Scientist: The target is the acyl carrier protein of the oxytetracycline polyketide synthase from Actinomycetes: MTTRELLSLDDLRRILREAAGDDDTVDIDGDILDTPFVELGFDSLAILETVSRVSREFSVALPDEVVERCDTPRAFLEDVNRTLTGV

The starting binder is a nanobody, numbered sequentially along its chain: QVQLVESGGGSVQAGGSLRLSCAASGRTFSLLVMAWFRQAPGKERENVAVILFDIDSTYYAESVKGRFTISRDNAKNTVYLQMNSLKPEDTAVYYCAADEPSGRGSVSLDNLKYWGQGTQVTVSS

Structure prediction before any mutation:
């Protein structure tokens, strides 16, 4: 199935929680769009796991460089959705 | 229920500009995405531009990048398509479409729920 689905902020919240595993202290329900992932409590490994989950769920190839260039949820959403809507 | 009404279509010479509008009405509070599609005679309908409301991000087909701009009126559920440097190959019926998030929070561009009636754009050489 090759359905073009777009990642919303609520999708990202869900996936970040899944990537955080059993860490219930991570608070991502608020206004997180412009807060760096590091300040939200996510290290590079957790963000790589997030990229992996997005790749699988949305059937999109995302290079590991996404971690380096997307410091915030806003940057991540824009980068991923540009890939999902691109040629 | 959501209703979409396009306006602003018409005829223009190559190199000209047009601005399309899509006004959404009804139960619009849950809409996540609005998009423009077009269909030329004898061709399949294609996505032209997309705007996501949760972060106001925009995306464009390669054939229109740099020439078309999708935008949103912050006070209303109205989106626009500013079409500059028009070419004869832009001739098509342009449709506005919209959808709500799925139960998973995503939206599919291949299966949008709400569609307008279309507005004709004709670009003559």
């Amino acid at each position: 199935m090759t359905t073009r689905e777009l990642l919303s902020l609520d999708d990202l919240r869900r996936i970040l929680r899944e990537a955080a595993g059993d860490d219930d202290t991570v608070d991502i329900d608020g206004d997180i769009l412009d807060t760096p992932f590091v300040e939200l409590g996510f290290d590079s490994l957790a963000i790589l796991e997030t990229v992996s989950r997005v790749s699988r769920e949305f059937s999109v190839a995302l290079p590991d460089e996404v971690v380096e260039r997307c410091d915030t949820p806003r940057a991540f959403l824009e980068d991923v959705n540009r890939t999902l809507t691109g040629v | 229920q959501v209703q979409l009404v396009e306006s602003g279509g018409g005829s223009v010479q190559a190199g000209g500009s047009l601005r399309l509008s899509c006004a959404a009405s009804g139960r619009t509070f849950s809409l996540l995405v609005m998009a423009w599609f077009r269909q030329a005679p004898g061709k399949e309908r294609e996505n032209v531009a997309v705007i996501l409301f949760d972060i106001d991000s925009t995306y464009y087909a390669e054939s229109v990048k740099g020439r078309f701009t999708i935008s949103r009126d912050n006070a209303k559920n109205t989106v626009y398509l500013q079409m500059n440097s028009l070419k004869p190959e832009d001739t098509a019926v342009y449709y506005c479409a919209a959808d709500e998030p799925s139960g998973r929070g995503s939206v599919s561009l291949d299966n949008l729920k709400y569609w307008g009636q279309g507005t004709q754009v004709t670009v003559s050489s």

Where does it sit?

Colleague: Its CDR3 pairs backbones with the target's N-terminal loop at R4 and L6, while CDR1 touches target S8. CDR2 reaches target L9, L33 and the helix carrying L77, N81, R82 and T85. All structures and binding changes here are computed, with no measurement to confirm them.

Scientist: As a first step, does V107N in CDR3 reduce binding?

Colleague: Yes, it is predicted to, so valine stays. V107 lies against target L6, and their backbones hydrogen-bond. The variant has no reliable pose, but a polar amide plausibly makes a poor neighbour for that leucine.

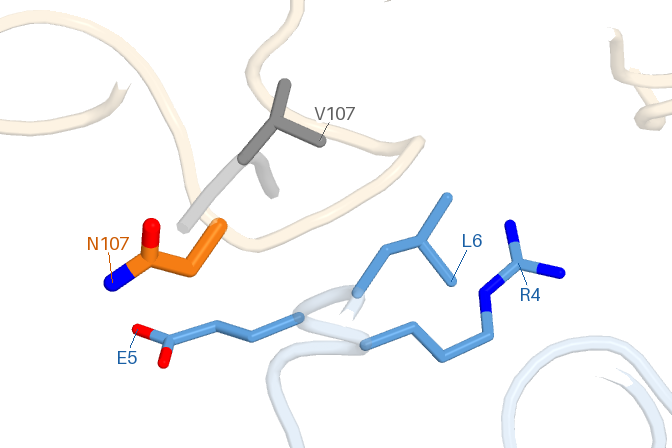
V107N laid onto the earlier pose near target R4, E5 and L6, with the old side chain gray, the new one orange and target residues blue. The close-ups each come from a single predicted structure, whose polar contacts are dashed; some don't hold up in repeat predictions, and the text doesn't count them.

Scientist: Is the L32W variant, in CDR1, a stronger binder?

Colleague: No, it is predicted to bind about as well, and leucine stays. Tryptophan extends the contact from target S8 to L6 and L7, but binder S106 loses target D11 and F58, which may cancel the gain.

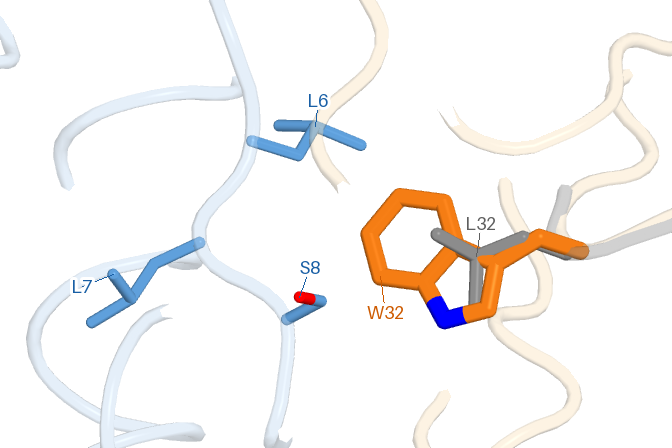
L32W beside target L6, L7 and S8.

Scientist: Does Y59D/V107F weaken or strengthen binding?

Colleague: It weakens predicted binding and is dropped. In CDR2, Y59 covers target N81, R82 and T85. Aspartate offers less surface, and phenylalanine at 107 might crowd target L6, but with no dependable pose either could be responsible.

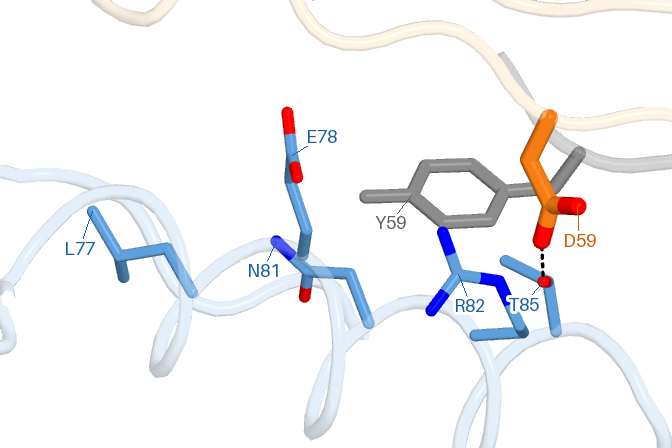
Y59D near target E78, N81, R82 and T85.

Scientist: How does Y59F/G105S compare with the best design so far?

Colleague: It probably outperforms it, and both edits carry forward. F59, lacking the hydroxyl, keeps target N81 and R82 and trades T85 for E78. In CDR3, position 105 loses its backbone hydrogen bond to target S8. Elsewhere, binder V33 meets target L6, binder I55 meets target E78, and binder S57 hydrogen-bonds to that glutamate. Binder R104 loses its salt bridge to target E57, and binder S106 its hydrogen bonds to target E5 and D11. Better seating of CDR2 may outweigh those losses, though neither edit can be credited alone.

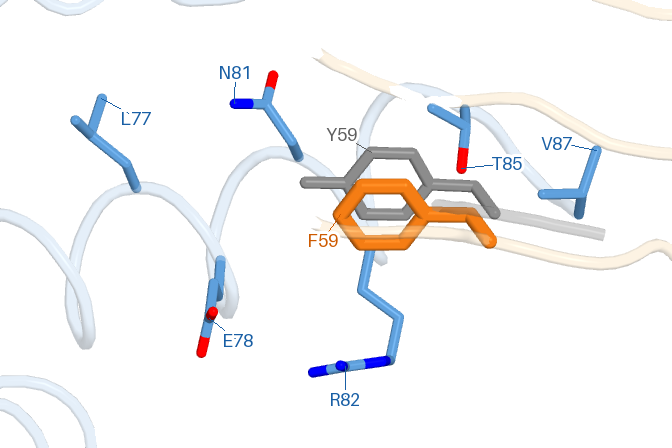
Y59F beside target E78, N81, R82 and T85.

Scientist: Does F59H/L109K reduce binding?

Colleague: Yes, sharply in the prediction, so both are discarded. L109 in CDR3 pairs backbones with target R4 and rests against R4, L6 and T85. No clear pose emerges, but lysine would bring positive charge beside that arginine, and histidine would make the ring facing the target helix more polar.

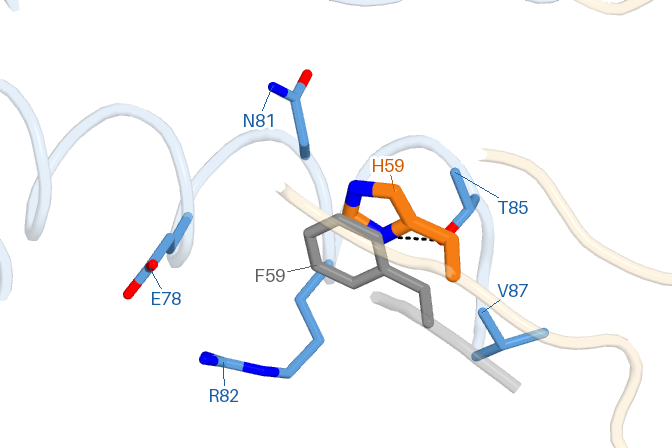
F59H near target E78, N81, R82 and T85.

Scientist: Is D54T/S57F, both in CDR2, a stronger binder?

Colleague: No, it is predicted to be much weaker and is not kept. D54 hydrogen-bonds to the backbone of target L9, and S57 to target E78. Threonine may not replace the first bond, and phenylalanine's side chain cannot make the second. The variant's placement is uncertain.

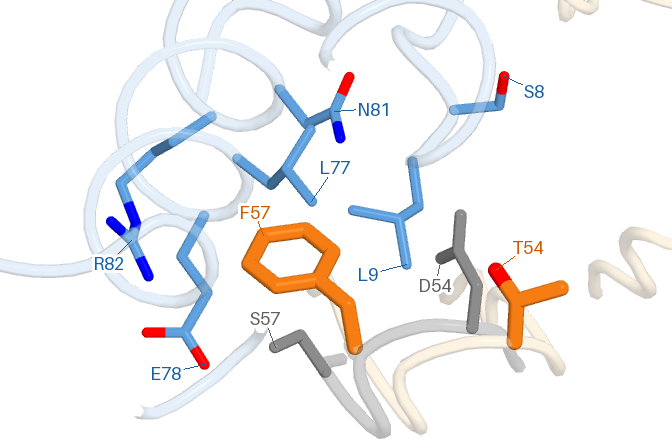
S57F and D54T near target S8, L9, L77 and E78.

Scientist: Does S57G/F59A weaken or strengthen binding?

Colleague: It greatly weakens computed binding, so neither stays. The pose is unresolved, but the edits remove the hydroxyl that meets target E78 and the ring covering target E78, N81 and R82. That probably leaves CDR2 little to hold the helix with.

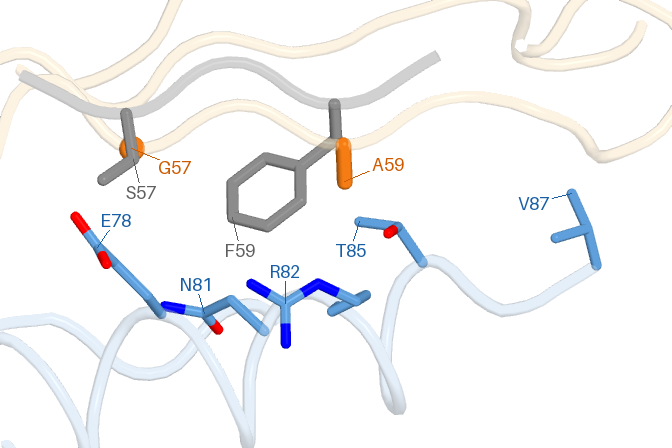
F59A and S57G near target E78, N81 and R82.

Scientist: How does S57V/D110F fare against the best design so far?

Colleague: It probably underperforms and is set aside. D110 in CDR3 forms a salt bridge with target R4 and hydrogen-bonds to its backbone. The new pose is unreliable, but hydrophobic side chains could replace neither those bonds nor the one from binder S57 to target E78.

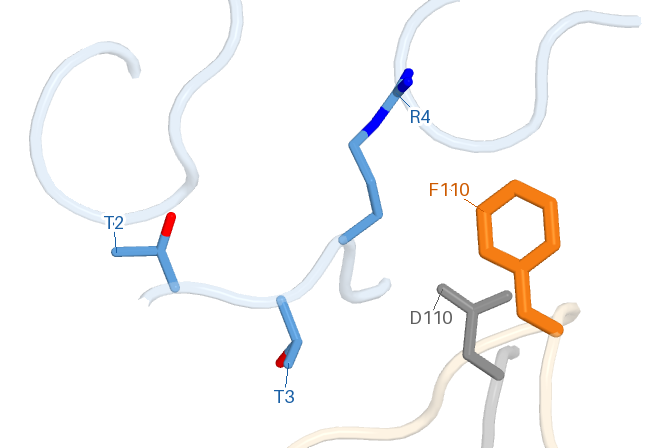
D110F near target T2, T3 and R4.

Scientist: Does V33Y/D110L reduce binding?

Colleague: Yes, the predicted loss is large, and both are dropped. V33 in CDR1 touches target L6, where tyrosine may be too bulky, and leucine gives up the polar contacts with target R4. Without a credible pose, I can't separate the effects.

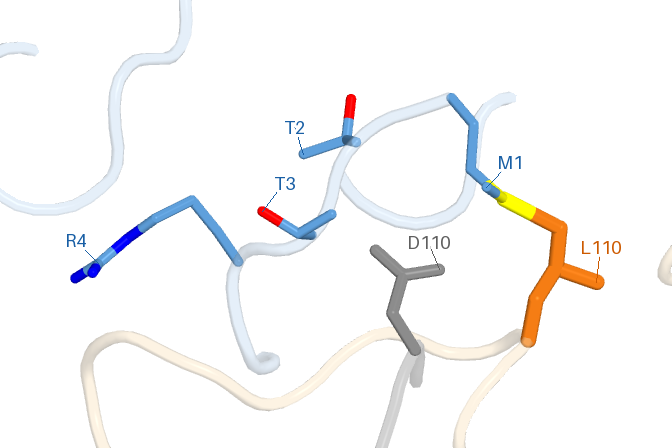
D110L near target T2, T3 and R4.

Scientist: Is S106R, in CDR3, a stronger binder?

Colleague: Yes, it is predicted to be stronger and becomes the best design so far. Serine only rests against target E5. Arginine forms salt bridges with target E5 and E57, hydrogen-bonds to the E57 backbone and lies against target F58. This single edit suggests that a long, positive side chain suits the acidic patch.

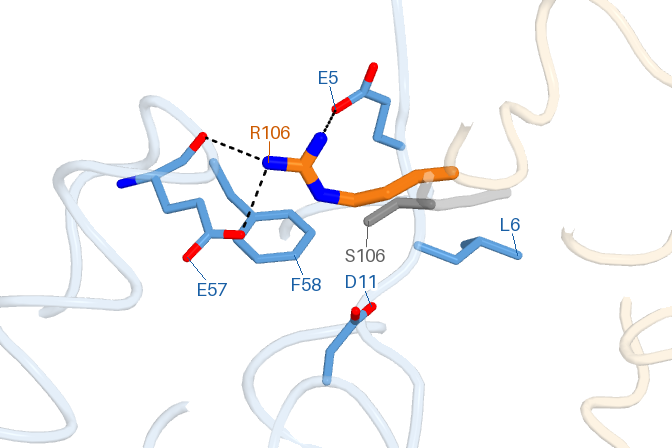
S106R beside target E5, E57 and F58.

Scientist: Does V33P/F59E weaken or strengthen binding?

Colleague: It weakens predicted binding severely and is discarded. Proline could distort the backbone where binder V33 meets target L6, while glutamate replaces a ring with negative charge near target E78. Both ideas are tentative, since no convincing pose is found.

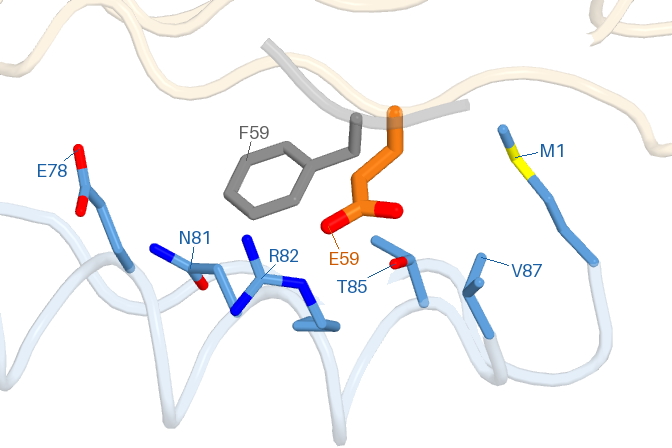
F59E near target E78, N81, R82 and T85.

Scientist: How does L52T/S57K compare with the best design so far?

Colleague: It probably falls far short, so neither carries forward. L52 in CDR2 leans on target N81, which the shorter threonine may miss. Lysine could in principle pair with target E78, but might be too long for serine's place. There is no trustworthy pose to check.

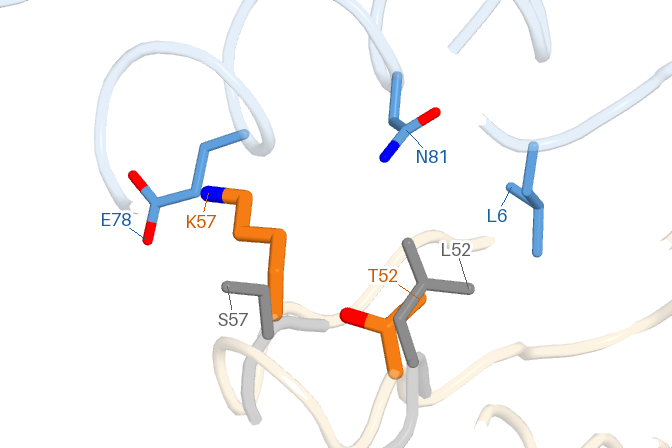
S57K and L52T near target L6, E78 and N81.

Scientist: Does L52K/R106D reduce binding?

Colleague: Yes, heavily in the model, and both are dropped. Aspartate would face target E5 and E57 with like charge, likely turning attraction into repulsion. The pose is undetermined, though, and replacing the leucine against target N81 with a charged lysine may also contribute.

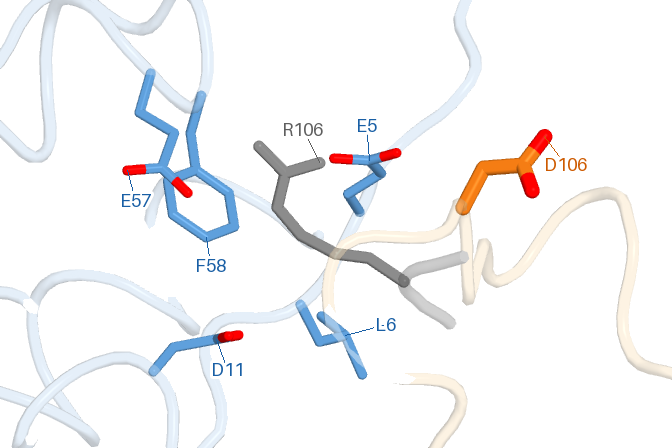
R106D near target E5, E57 and F58.

Scientist: Is L32F/D110N a stronger binder?

Colleague: Yes, it is predicted to be stronger, and both edits are kept. F32 adds target L6 to its contact with S8. N110 gives up the salt bridge and backbone bond to target R4 but still lies against it, and hydrogen-bonds to the backbones of target T2 and T3. Binder S108 also bonds to the T3 backbone, binder framework residue N47 bonds to target R4, and binder F59 reaches target T85. The wider network may repay the lost salt bridge, though each edit's share is unknown.

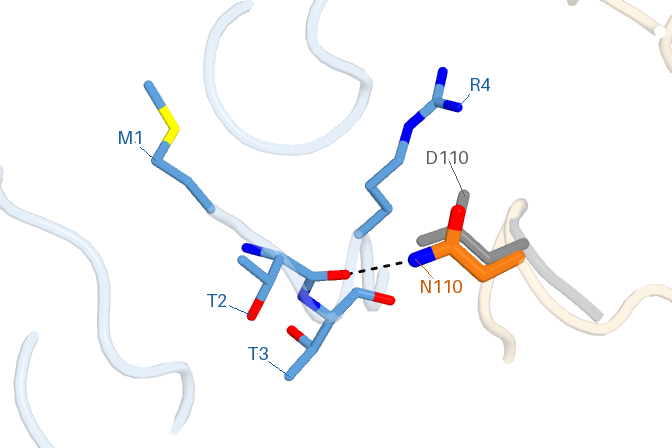
D110N beside target T2, T3 and R4.

Scientist: Does S57A/S105G weaken or strengthen binding?

Colleague: It weakens predicted binding, so both serines stay. A57 still touches target E78 but cannot hydrogen-bond to it. Neither residue at 105 makes a lasting target contact, yet binder N47 loses its bond to target R4, and binder S108 loses target T3 and E5. Glycine might loosen CDR3, or the missing hydroxyl at 57 might matter more.

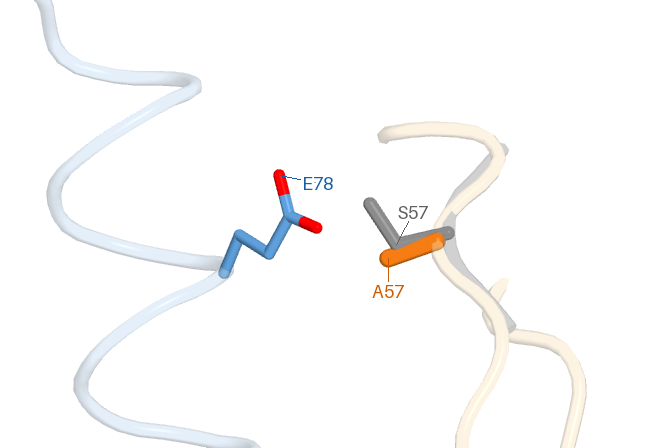
S57A beside target E78.

Scientist: How does D54T/F59Y fare against the best design so far?

Colleague: It probably underperforms and is not adopted. Y59 keeps the ring's contacts, adds target V87 and hydrogen-bonds to the backbone of target E78, while binder I55 gains target R74. But T54 touches target L9 without aspartate's hydrogen bond, and binder S57 loses its bond to target E78. Those losses may outweigh the added contacts.

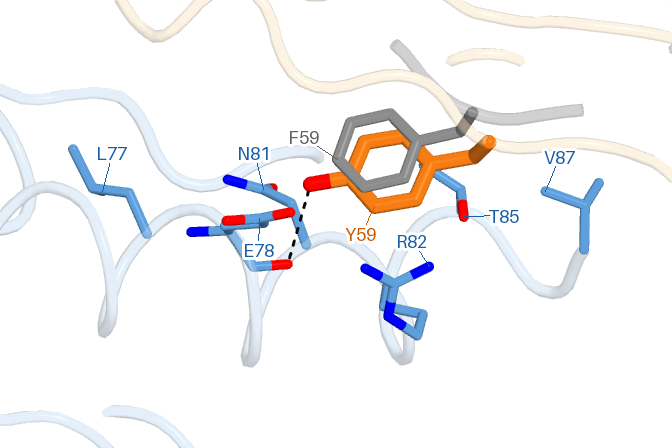
F59Y beside target E78, N81, R82, T85 and V87.

Scientist: Which design comes out best overall?

Colleague: The one carrying L32F/Y59F/G105S/S106R/D110N. It is predicted to bind far better than the start, with moderate confidence in its modelled interface. Its sequence is: QVQLVESGGGSVQAGGSLRLSCAASGRTFSLFVMAWFRQAPGKERENVAVILFDIDSTFYAESVKGRFTISRDNAKNTVYLQMNSLKPEDTAVYYCAADEPSGRSRVSLNNLKYWGQGTQVTVSS

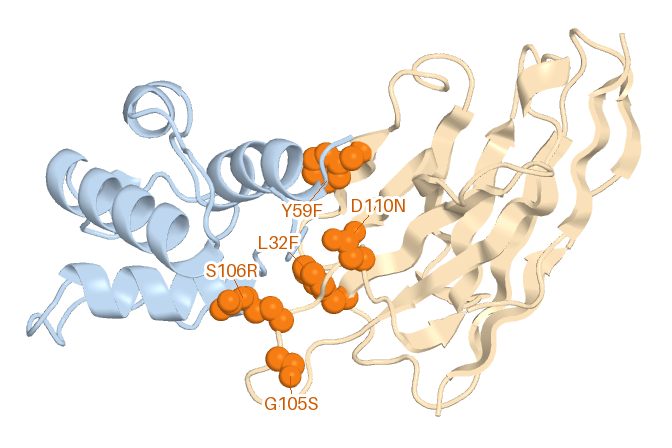
The whole final complex, with the target pale blue, the binder pale orange and side chains that differ from the start as orange spheres.

Scientist: So what does this target want from a binder?

Colleague: Along the target's N-terminal loop, the predictions favor backbone pairing through binder V107 and L109, with hydrophobic side chains at 32, 33, 107 and 109 around target L6. They favor arginine at binder 106 for target E5 and E57, despite target R14 nearby, and a small polar residue such as asparagine at 110 for the target's backbone.

In CDR2, they favor aspartate at 54 for the backbone of target L9, leucine at 52 against target N81, and isoleucine at 55 against target L33 and L77. Serine at 57 suits target E78, and phenylalanine at 59 suits target N81, R82 and T85.

They disfavor asparagine at binder 107. On evidence from paired edits only, they also disfavor negative charge at 106, lysine at 52 or 109, hydrophobic residues at 110, small or charged residues at 59, and losing the hydrogen bonds at 54 and 57.